The binder covers a surface of a polypeptide deformylase family protein from Lactobacillaceae that runs from a pocket between a helix and neighbouring strands, across a hydrophobic patch, to a polar strand edge. All structures and binding outcomes described here were computed, and none was measured.

Target sequence: MYLRIKYLGMSLGILFTWKGIIMIREIIKDEAVLQQKSVPAGPGDLQIVQDLKDTLLAHKEHCVGMAANMIGFHKNIIIISLGVFNLVMINPKINKKFKPYETEEGCLSLVGTRKTKRYHSIEVTYLDEHFKQQRQTFSDFPAQIIQHELDHCQGIII

Starting minibinder, 63 residues: QNLTFENFLKNKNEEGFIRTLFITLLKREFGMSEEEAEKEYKKLKKNKKARKKFIKEYIEPYQ

Modelled complex:
């Protein structure tokens, strides 16, 4: 198993040598724009997925998750970093949630941090970037990131 | 977000992060169902040597 999994990050380095085709989007700071709720995404929105990947990579030292509305597209698409690669979720929905806790979170779009309630464990249904249905349980930091980005999709200032 | 790379480094050894990365890798790279990947994750949890090798290979070199 481990011998089959290569350095995915090094392979992606070849793709980034073609920077003339990379679309790094400006981060939206206007709260009136951020407060608009996002709508379901369809196959015509796949360019937004690529824009999220490129923009998250450009901000990797400051940001581990991003919702499409943060780059100006009010579609239910989020991306989170898992280190060696990213996880894209289209039309994500939390079906189950357990073990609430309180924390403080900030956002690239906003100044400061805000207190919020999160769940340590969540079950999420979503479409992957090939529009295939997925269902998975997340816990701890990945669950926190997903919940944060879903709030952005709902127009919640967090 | 206070969901930054610095916070990621603090939290990357959390069980939920390790599980998420492992299951996602098996589903994406090996075509496993979620149920098949969960079975493999349970084996990983019980095998300290394999678990340590996975962390060293896929979590520690992320910087």
């Amino acid at each position: 198993m481990y011998l089959r999994i290569k350095y995915l990050g090094m392979s992606l380095g070849i793709l980034f040598t073609w920077k003339g085709i990379i679309m790094i989007r400006e981060i939206i700071k206007d709260e009136a724009v951020l407060q608009q709720k996002s709508v379901p995404a369809g196959p015509g929105d796949l360019q937004i997925v690529q824009d999220l990947k490129d923009t998250l990579l450009a901000h990797k030292e400051h940001c581990v998750g991003m919702a499409a509305n943060m780059i100006g597209f009010h579609k239910n698409i989020i991306i989170i970093s898992l280190g060696v690669f990213n996880l894209v979720m289209i039309n994500p929905k939390i079906n189950k949630k357990f073990k609430p806790y309180e924390t403080e979170e900030g956002c690239l779009s906003l100044v400061g941090t805000r207190k919020t309630k999160r769940y340590h464990s969540i079950e999420v249904t979503y479409l992957d970037e090939h529009f295939k249905q997925q269902r998975q349980t997340f816990s701890d930091f990945p669950a926190q990131i997903i919940q944060h980005e879903l709030d952005h999709c709902q127009g919640i200032i967090i | 977000q206070n969901l930054t790379f610095e916070n990621f480094l603090k939290n990357k050894n959390e069980e939920g992060f390790i599980r998420t990365l492992f299951i996602t890798l098996l589903k994406r790279e090996f075509g496993m169902s979620e149920e098949e990947a969960e079975k493999e994750y349970k084996k990983l949890k019980k095998n300290k040597k394999a678990r340590k090798k996975f962390i060293k290979e896929y979590i520690e070199p992320y910087q």

At the start, the binder's N-terminal loop lay in the pocket, by target Ile145 and His148. Its second helix crossed the patch formed by target Leu82, Phe85 and Pro142 and reached the strand edge at Thr137. Each step altered the current lead, the best design up to that point.

The first step was G16Q, in helix 2, where the glycine backbone hydrogen-bonded to target Asp140. Introduced into this binder, it impaired predicted binding. Gln16 lay against target Ser139 and Asp140, but binder Glu14 lost its contacts with Asp140 and Phe141, suggesting that the added side chain disturbed a close fit.

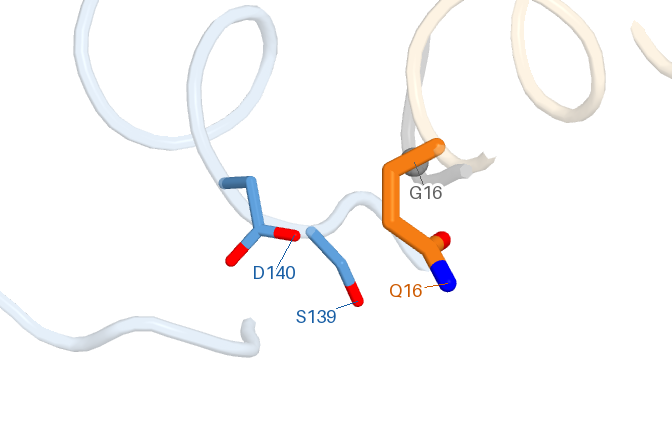
G16Q beside target Ser139 and Asp140, with the old side chain gray, the new one orange and target residues blue. Only one of the repeated predictions is pictured each time, with dashes for its possible hydrogen bonds; some don't hold up in repeat predictions, and the text doesn't count them.

K27D replaced a helix 2 lysine that hydrogen-bonded to target Gln134. It made for an essentially unchanged binder in the prediction and was not kept. The shorter aspartate only grazed Gln134, so that bond probably contributed little.

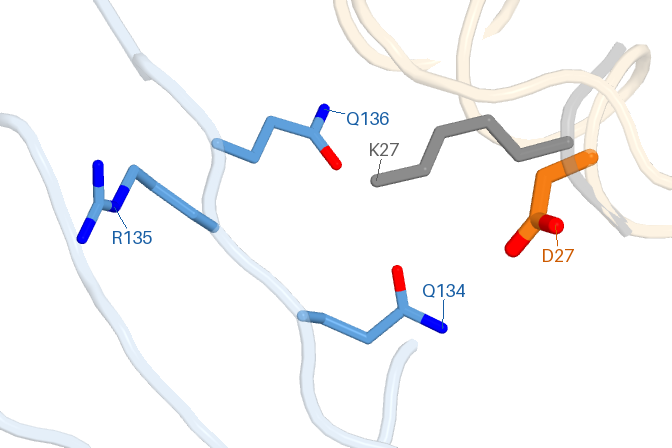
K27D with target Gln134, Arg135 and Gln136.

R28M+A50I changed a helix 2 arginine, which touched target Phe85 and bonded to the Asn86 backbone, and a helix 4 alanine outside the interface. The pair left the binder about equally potent in the model and was set aside. Met28 kept the Phe85 contact without the hydrogen bond, which seemed dispensable, and Ile50 found no steady partner.

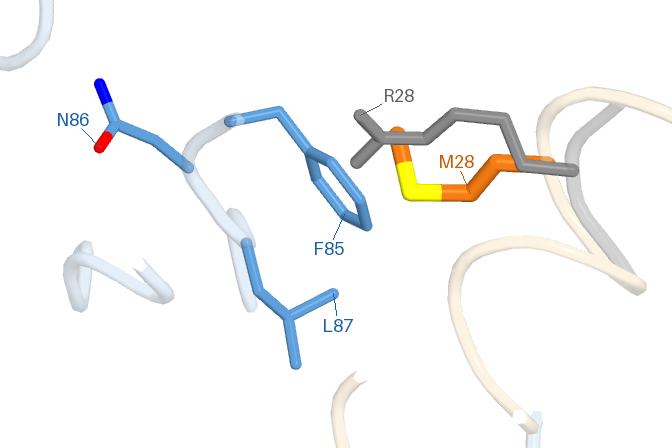
R28M with target Phe85, Asn86 and Leu87.

L3I+R28K+E34Y altered the same arginine, the leucine in the pocket, and a helix 3 glutamate resting on target Gln136. With these in place, the binder was predicted to outperform the current lead, and it took over. Ile3 sat among target Glu105, Gln144, Ile145 and His148, without leucine's backbone bond to Val64. Lys28 kept arginine's contacts and added a salt bridge to target Glu129, while Tyr34 and binder Arg19 gained hydrogen bonds to target Thr137. The new polar links may have helped, though no change was isolated.

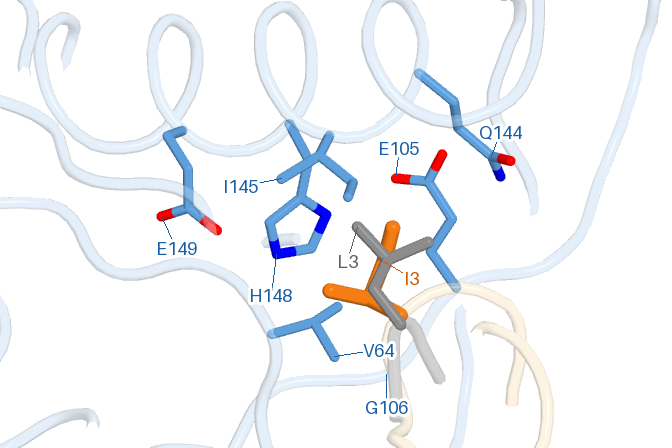
L3I among target Val64, Glu105, Gln144, Ile145 and His148.

K27M removed a lysine that now bonded to both target Gln134 and Gln136. The computed result was near parity with the current lead, which stayed. Met27 only brushed those residues and target Tyr126, again suggesting that lysine's bonds were worth little.

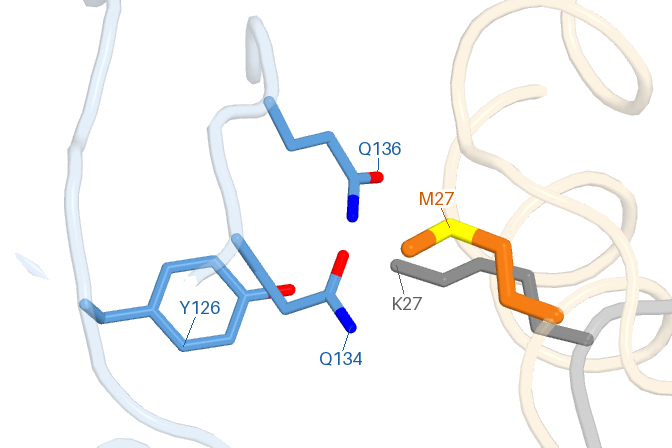
K27M with target Tyr126, Gln134 and Gln136.

E14I+Y34E replaced the loop glutamate that touched target Asp140 and bonded to the Phe141 backbone, along with the tyrosine at target Gln136 and Thr137. The complex was predicted to be far looser. The binder shifted, Ile14 made no steady contact, and Glu34 touched Gln136 without bonding to Thr137. Either lost anchor could have been responsible.

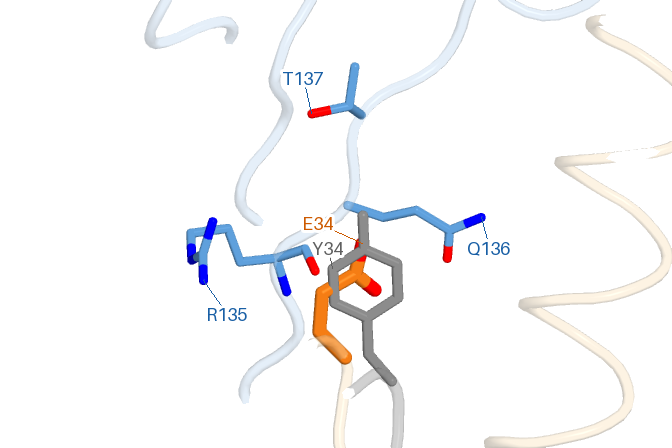
Y34E with target Arg135, Gln136 and Thr137.

Q1M+N11M changed the first residue, by now only skimming target Gly106 and Thr113, and a helix 1 asparagine against target Phe141. Together they improved predicted binding and were carried forward. The binder repositioned so that Met1 displaced Ile3 from the pocket, contacting target Glu105, Phe141, Gln144, Ile145 and His148 while its backbone bonded to Val64, Gly65 and Glu149. Binder Asn2 gained contacts with target Gly106 and Cys107, and Met11 stayed on Phe141. A flexible, nonpolar terminal residue plausibly fills the pocket while leaving its backbone free to pair, although Met11 may share the credit.

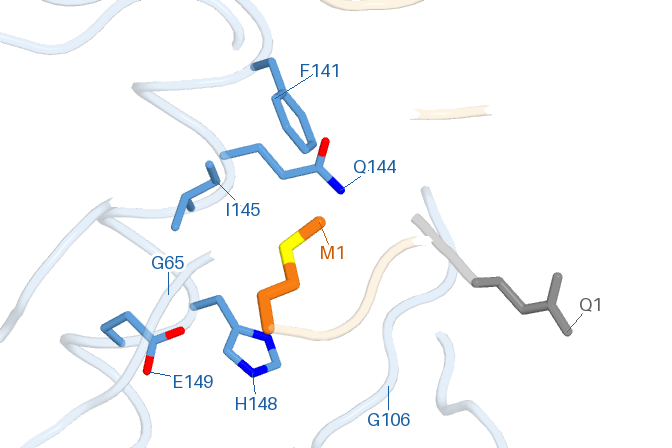
Q1M, with the old binder laid onto the new pose, among target Gly65, Phe141, Ile145, His148 and Glu149.

G16Q+R19K altered the glycine at target Asp140 and a helix 2 arginine bonded to the backbone and side chain of target Thr137. This made for a far worse binder in the model. Gln16 again met target Ser139 and Asp140 as binder Glu14 lost its hold, and Lys19 had no steady contact. Lysine's shorter reach may have compounded the crowding at position 16.

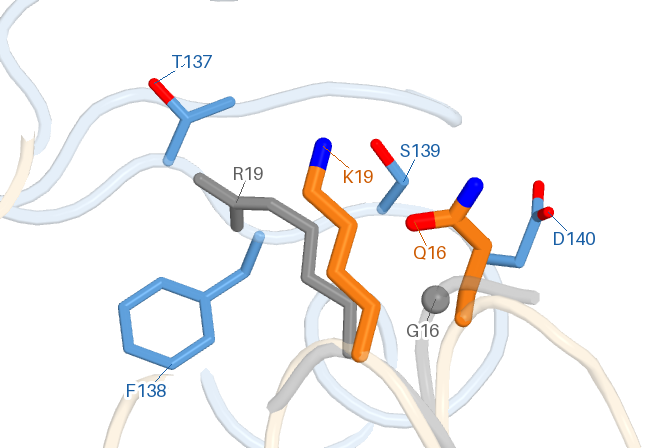
G16Q+R19K with target Thr137, Phe138, Ser139 and Asp140.

K27M was tried on the current lead, whose lysine still bonded to target Gln134 and Gln136. The prediction was a more potent binder, and the change was kept. Met27 made only glancing contact with both glutamines, but binder Tyr62 gained a hydrogen bond to target Ser81 and contact with Leu82. The benefit may have been indirect, and it evidently depended on the surrounding design.

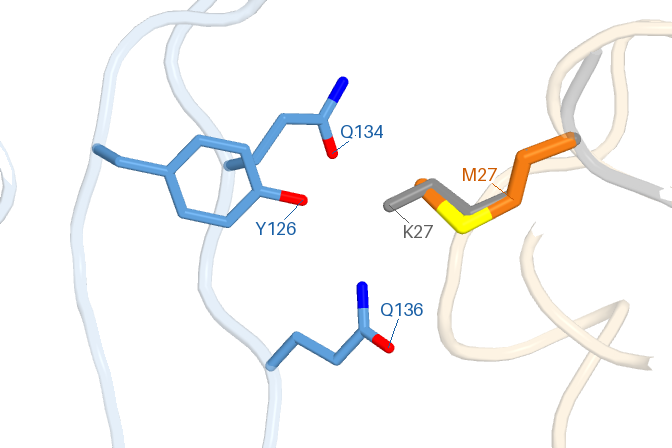
K27M beside target Tyr126, Gln134 and Gln136.

I3L+F8L+T20A changed three sites. Binder Ile3 paired with the backbone of target His62 and touched Val64, Phe8 in helix 1 had no steady partner, and Thr20 in helix 2 nestled against target Leu82, Phe138 and Pro142. The variant underperformed the current lead in the prediction. Leu3 spread over target Glu61 to Val64 and Leu8 stayed free, but Ala20 lost Leu82 and binder Asn2 lost its bond to target Cys107. Alanine may have underfilled its site, though the other changes could also have mattered.

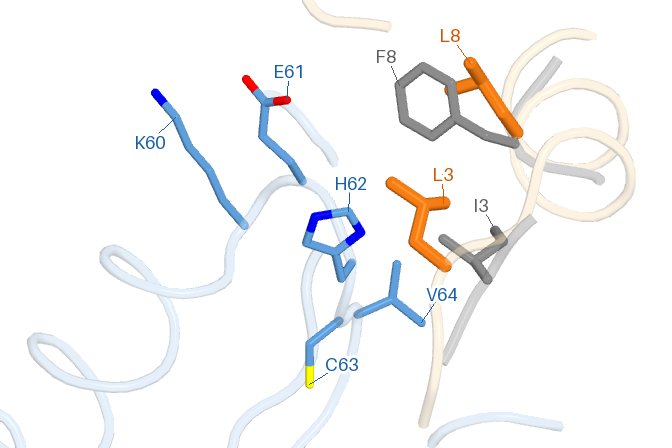
I3L+F8L with target Lys60 through Val64.

I3L+G16L altered the isoleucine at target His62 and Val64 and the glycine at target Asp140. The computed result was a large loss, and the binder could not be placed reliably. A clash from leucine at position 16 is a plausible cause.

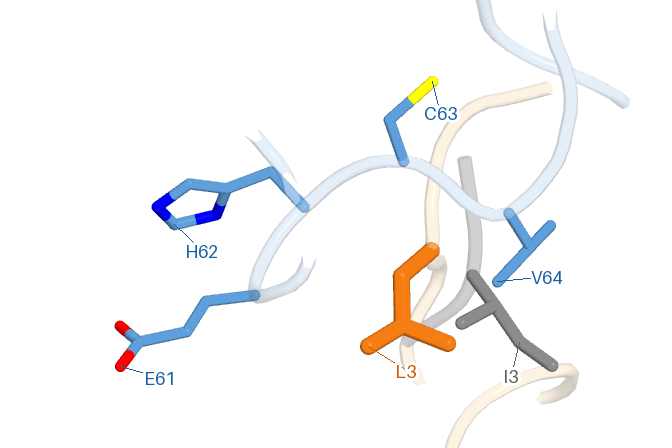
I3L with target Glu61, His62, Cys63 and Val64.

E14H+E15R replaced two glutamates near target Asp140, the first bonded to the Phe141 backbone and the second, in helix 2, hardly in contact. The modelled complex was much looser. Both new residues merely grazed Asp140, and the backbone bond vanished. That bond apparently mattered more than relief from neighbouring negative charges, although the changes were not separated.

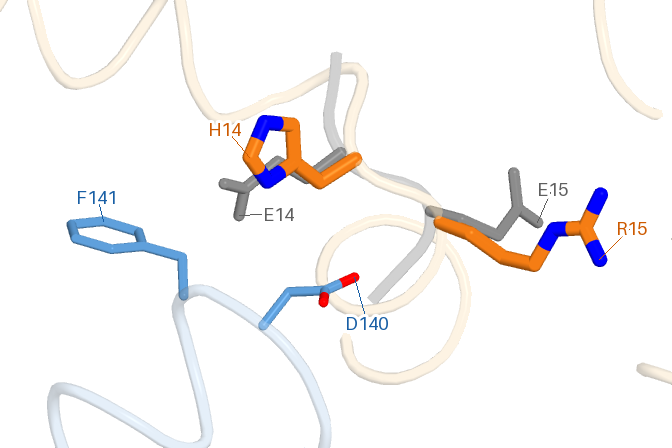
E14H+E15R with target Asp140 and Phe141.

G16L was next made alone, at the glycine bonded to target Asp140. It severely impaired predicted binding, leaving no dependable bound arrangement. Since polar glutamine also hurt, the likely problem was size: helix 2 seems to approach too closely here for a bulky side chain.

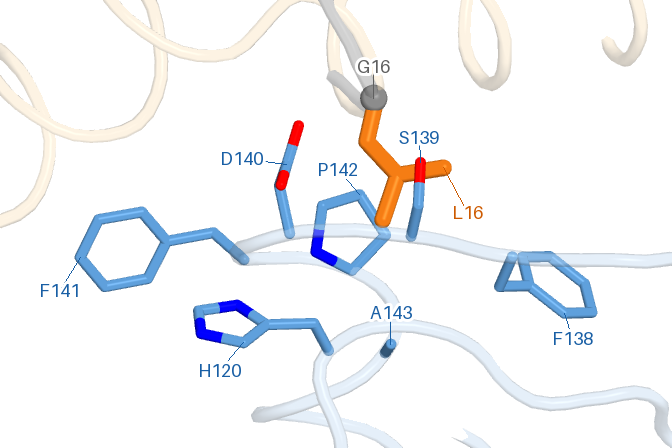
G16L, laid onto the earlier design's pose, with target His120 and Phe138 through Ala143.

G16L+T20A changed that glycine and the threonine on target Leu82, Phe138 and Pro142. It made for a far worse predicted binder, again with no reliable placement. Trimming a side chain one helical turn away evidently did not make room for leucine.

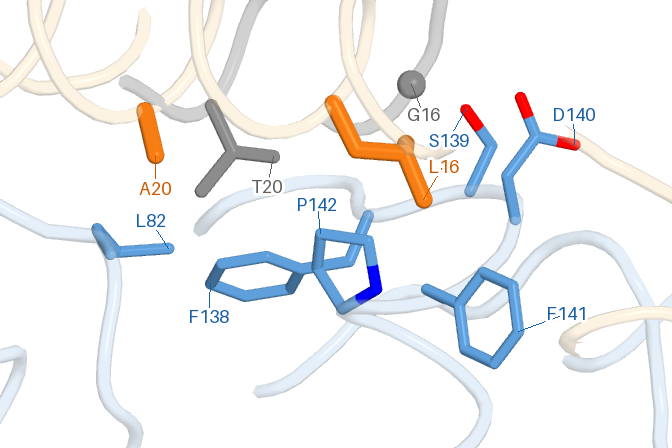
G16L+T20A, laid onto the earlier design's pose, with target Leu82 and Phe138 through Pro142.

E14N+Y34N replaced two side chains that bonded to the target backbone, at Phe141 and Thr137 respectively. The pair was expected to render the binder less potent. Asn14 only skimmed target Asp140 to Pro142, and Asn34 touched target Arg135. Asparagine is polar but was probably too short to make either bond.

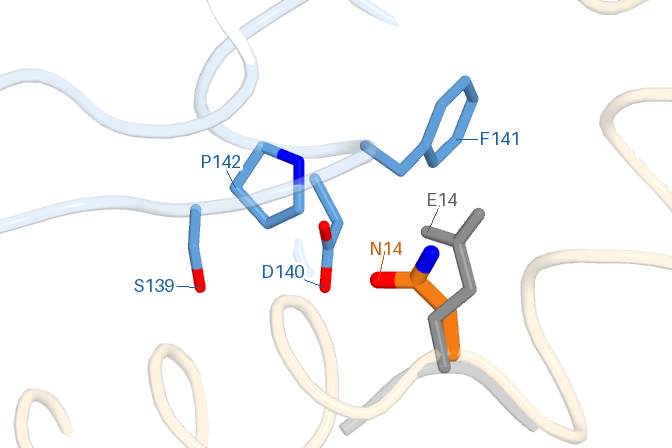
E14N with target Ser139, Asp140, Phe141 and Pro142.

I3T+T20I swapped the isoleucine at target His62 and Val64 with the threonine on the hydrophobic patch. With both changes in place, the binder fell far below the current lead in predicted binding. Each position kept its partners, and Thr3 added target Phe141, but binder Asn2 and Tyr62 lost hydrogen bonds to target Cys107 and Ser81. The contacts do not readily explain so large a loss.

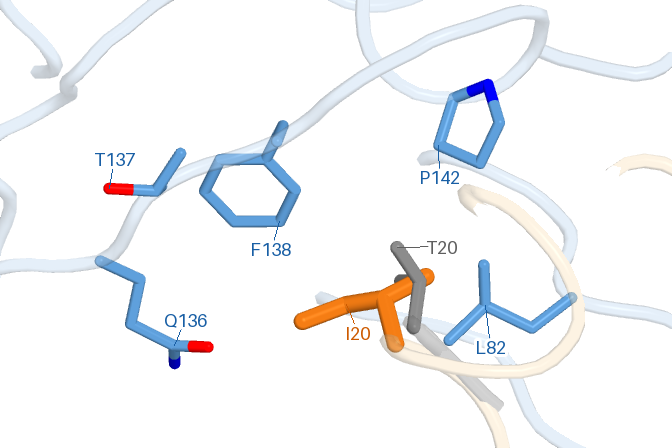
T20I with target Leu82, Gln136, Thr137, Phe138 and Pro142.

Q63A shortened the binder's C-terminal residue, which had no lasting target contact. The computed result was a loss. Ala63 was likewise unengaged, but its neighbour Tyr62 traded target Ser81 and Leu82 for Val84, which may account for the decline.

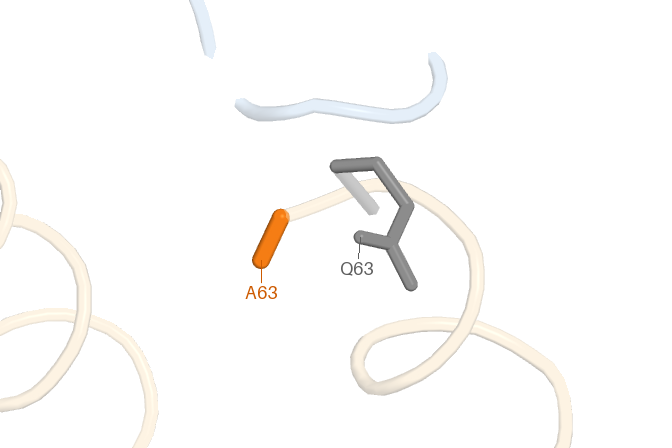
Q63A, with the old binder laid onto the new pose and no target residue close enough to draw.

L26M changed a helix 2 leucine with no steady partner on the target. The complex was predicted to be looser. Met26 also stayed clear of the target, so the contacts offer no explanation.

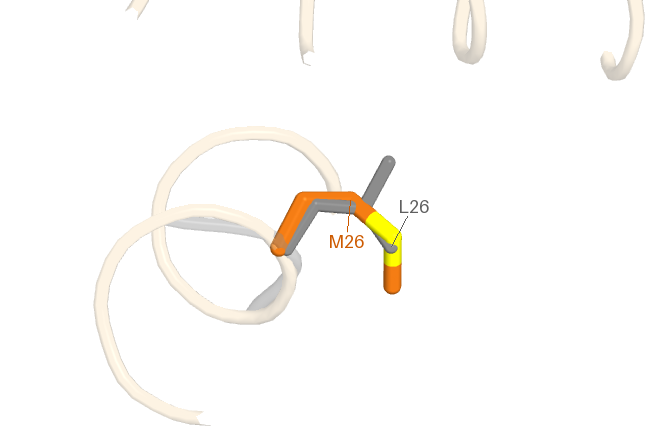
L26M, with no target residue close enough to draw.

R19N replaced the arginine bonded to the backbone of target Thr137. In this binder it impaired predicted binding. Asn19 lost touch with the target, the binder shifted, and its Tyr34 also let go of Thr137. As with lysine, the replacement probably lacked arginine's reach.

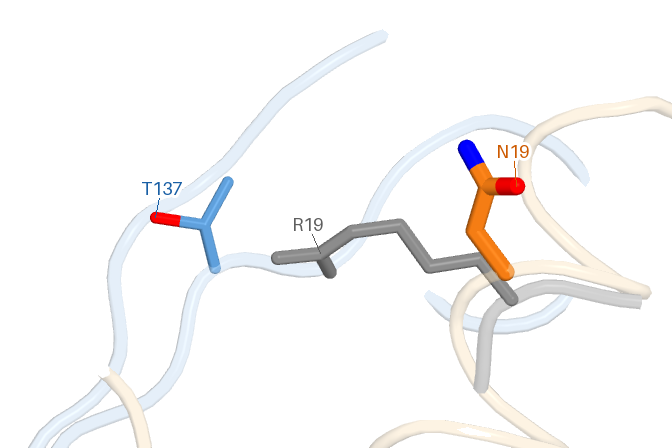
R19N with target Thr137.

The best design overall carried Q1M+L3I+N11M+K27M+R28K+E34Y. It was predicted to bind far better than the starting design, with a confidently modelled interface.

Final sequence: MNITFENFLKMKNEEGFIRTLFITLLMKEFGMSYEEAEKEYKKLKKNKKARKKFIKEYIEPYQ

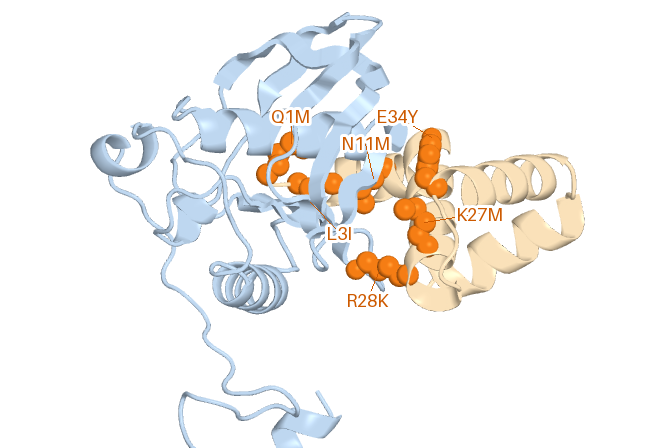
The final complex, with the target pale blue, the binder pale orange and side chains that differ from the start as orange spheres.

The predictions favor a binder that places Met1 in the pocket by target Ile145 and His148, with its first three residues pairing backbone to backbone with the target. They favor largely nonpolar cover for the patch: binder Met11 on target Phe141, binder Phe17, Thr20 and Leu21 around target Leu82, and binder Leu25 on target Phe85. Along the polar edge they favor long side chains that reach the target backbone, namely Glu14, Arg19, Tyr34 and Lys28, the last also pairing with target Glu129. Binder position 27 needs no hydrogen bond, and methionine there was neutral or helpful depending on context.

The clearest thing to avoid is bulk in place of binder Gly16. Every variant that replaced Glu14, Arg19 or Thr20 also fared worse in the predictions, though most carried other changes. Binder Leu26 and Gln63 are best retained too, since a lack of target contact did not make them free to change.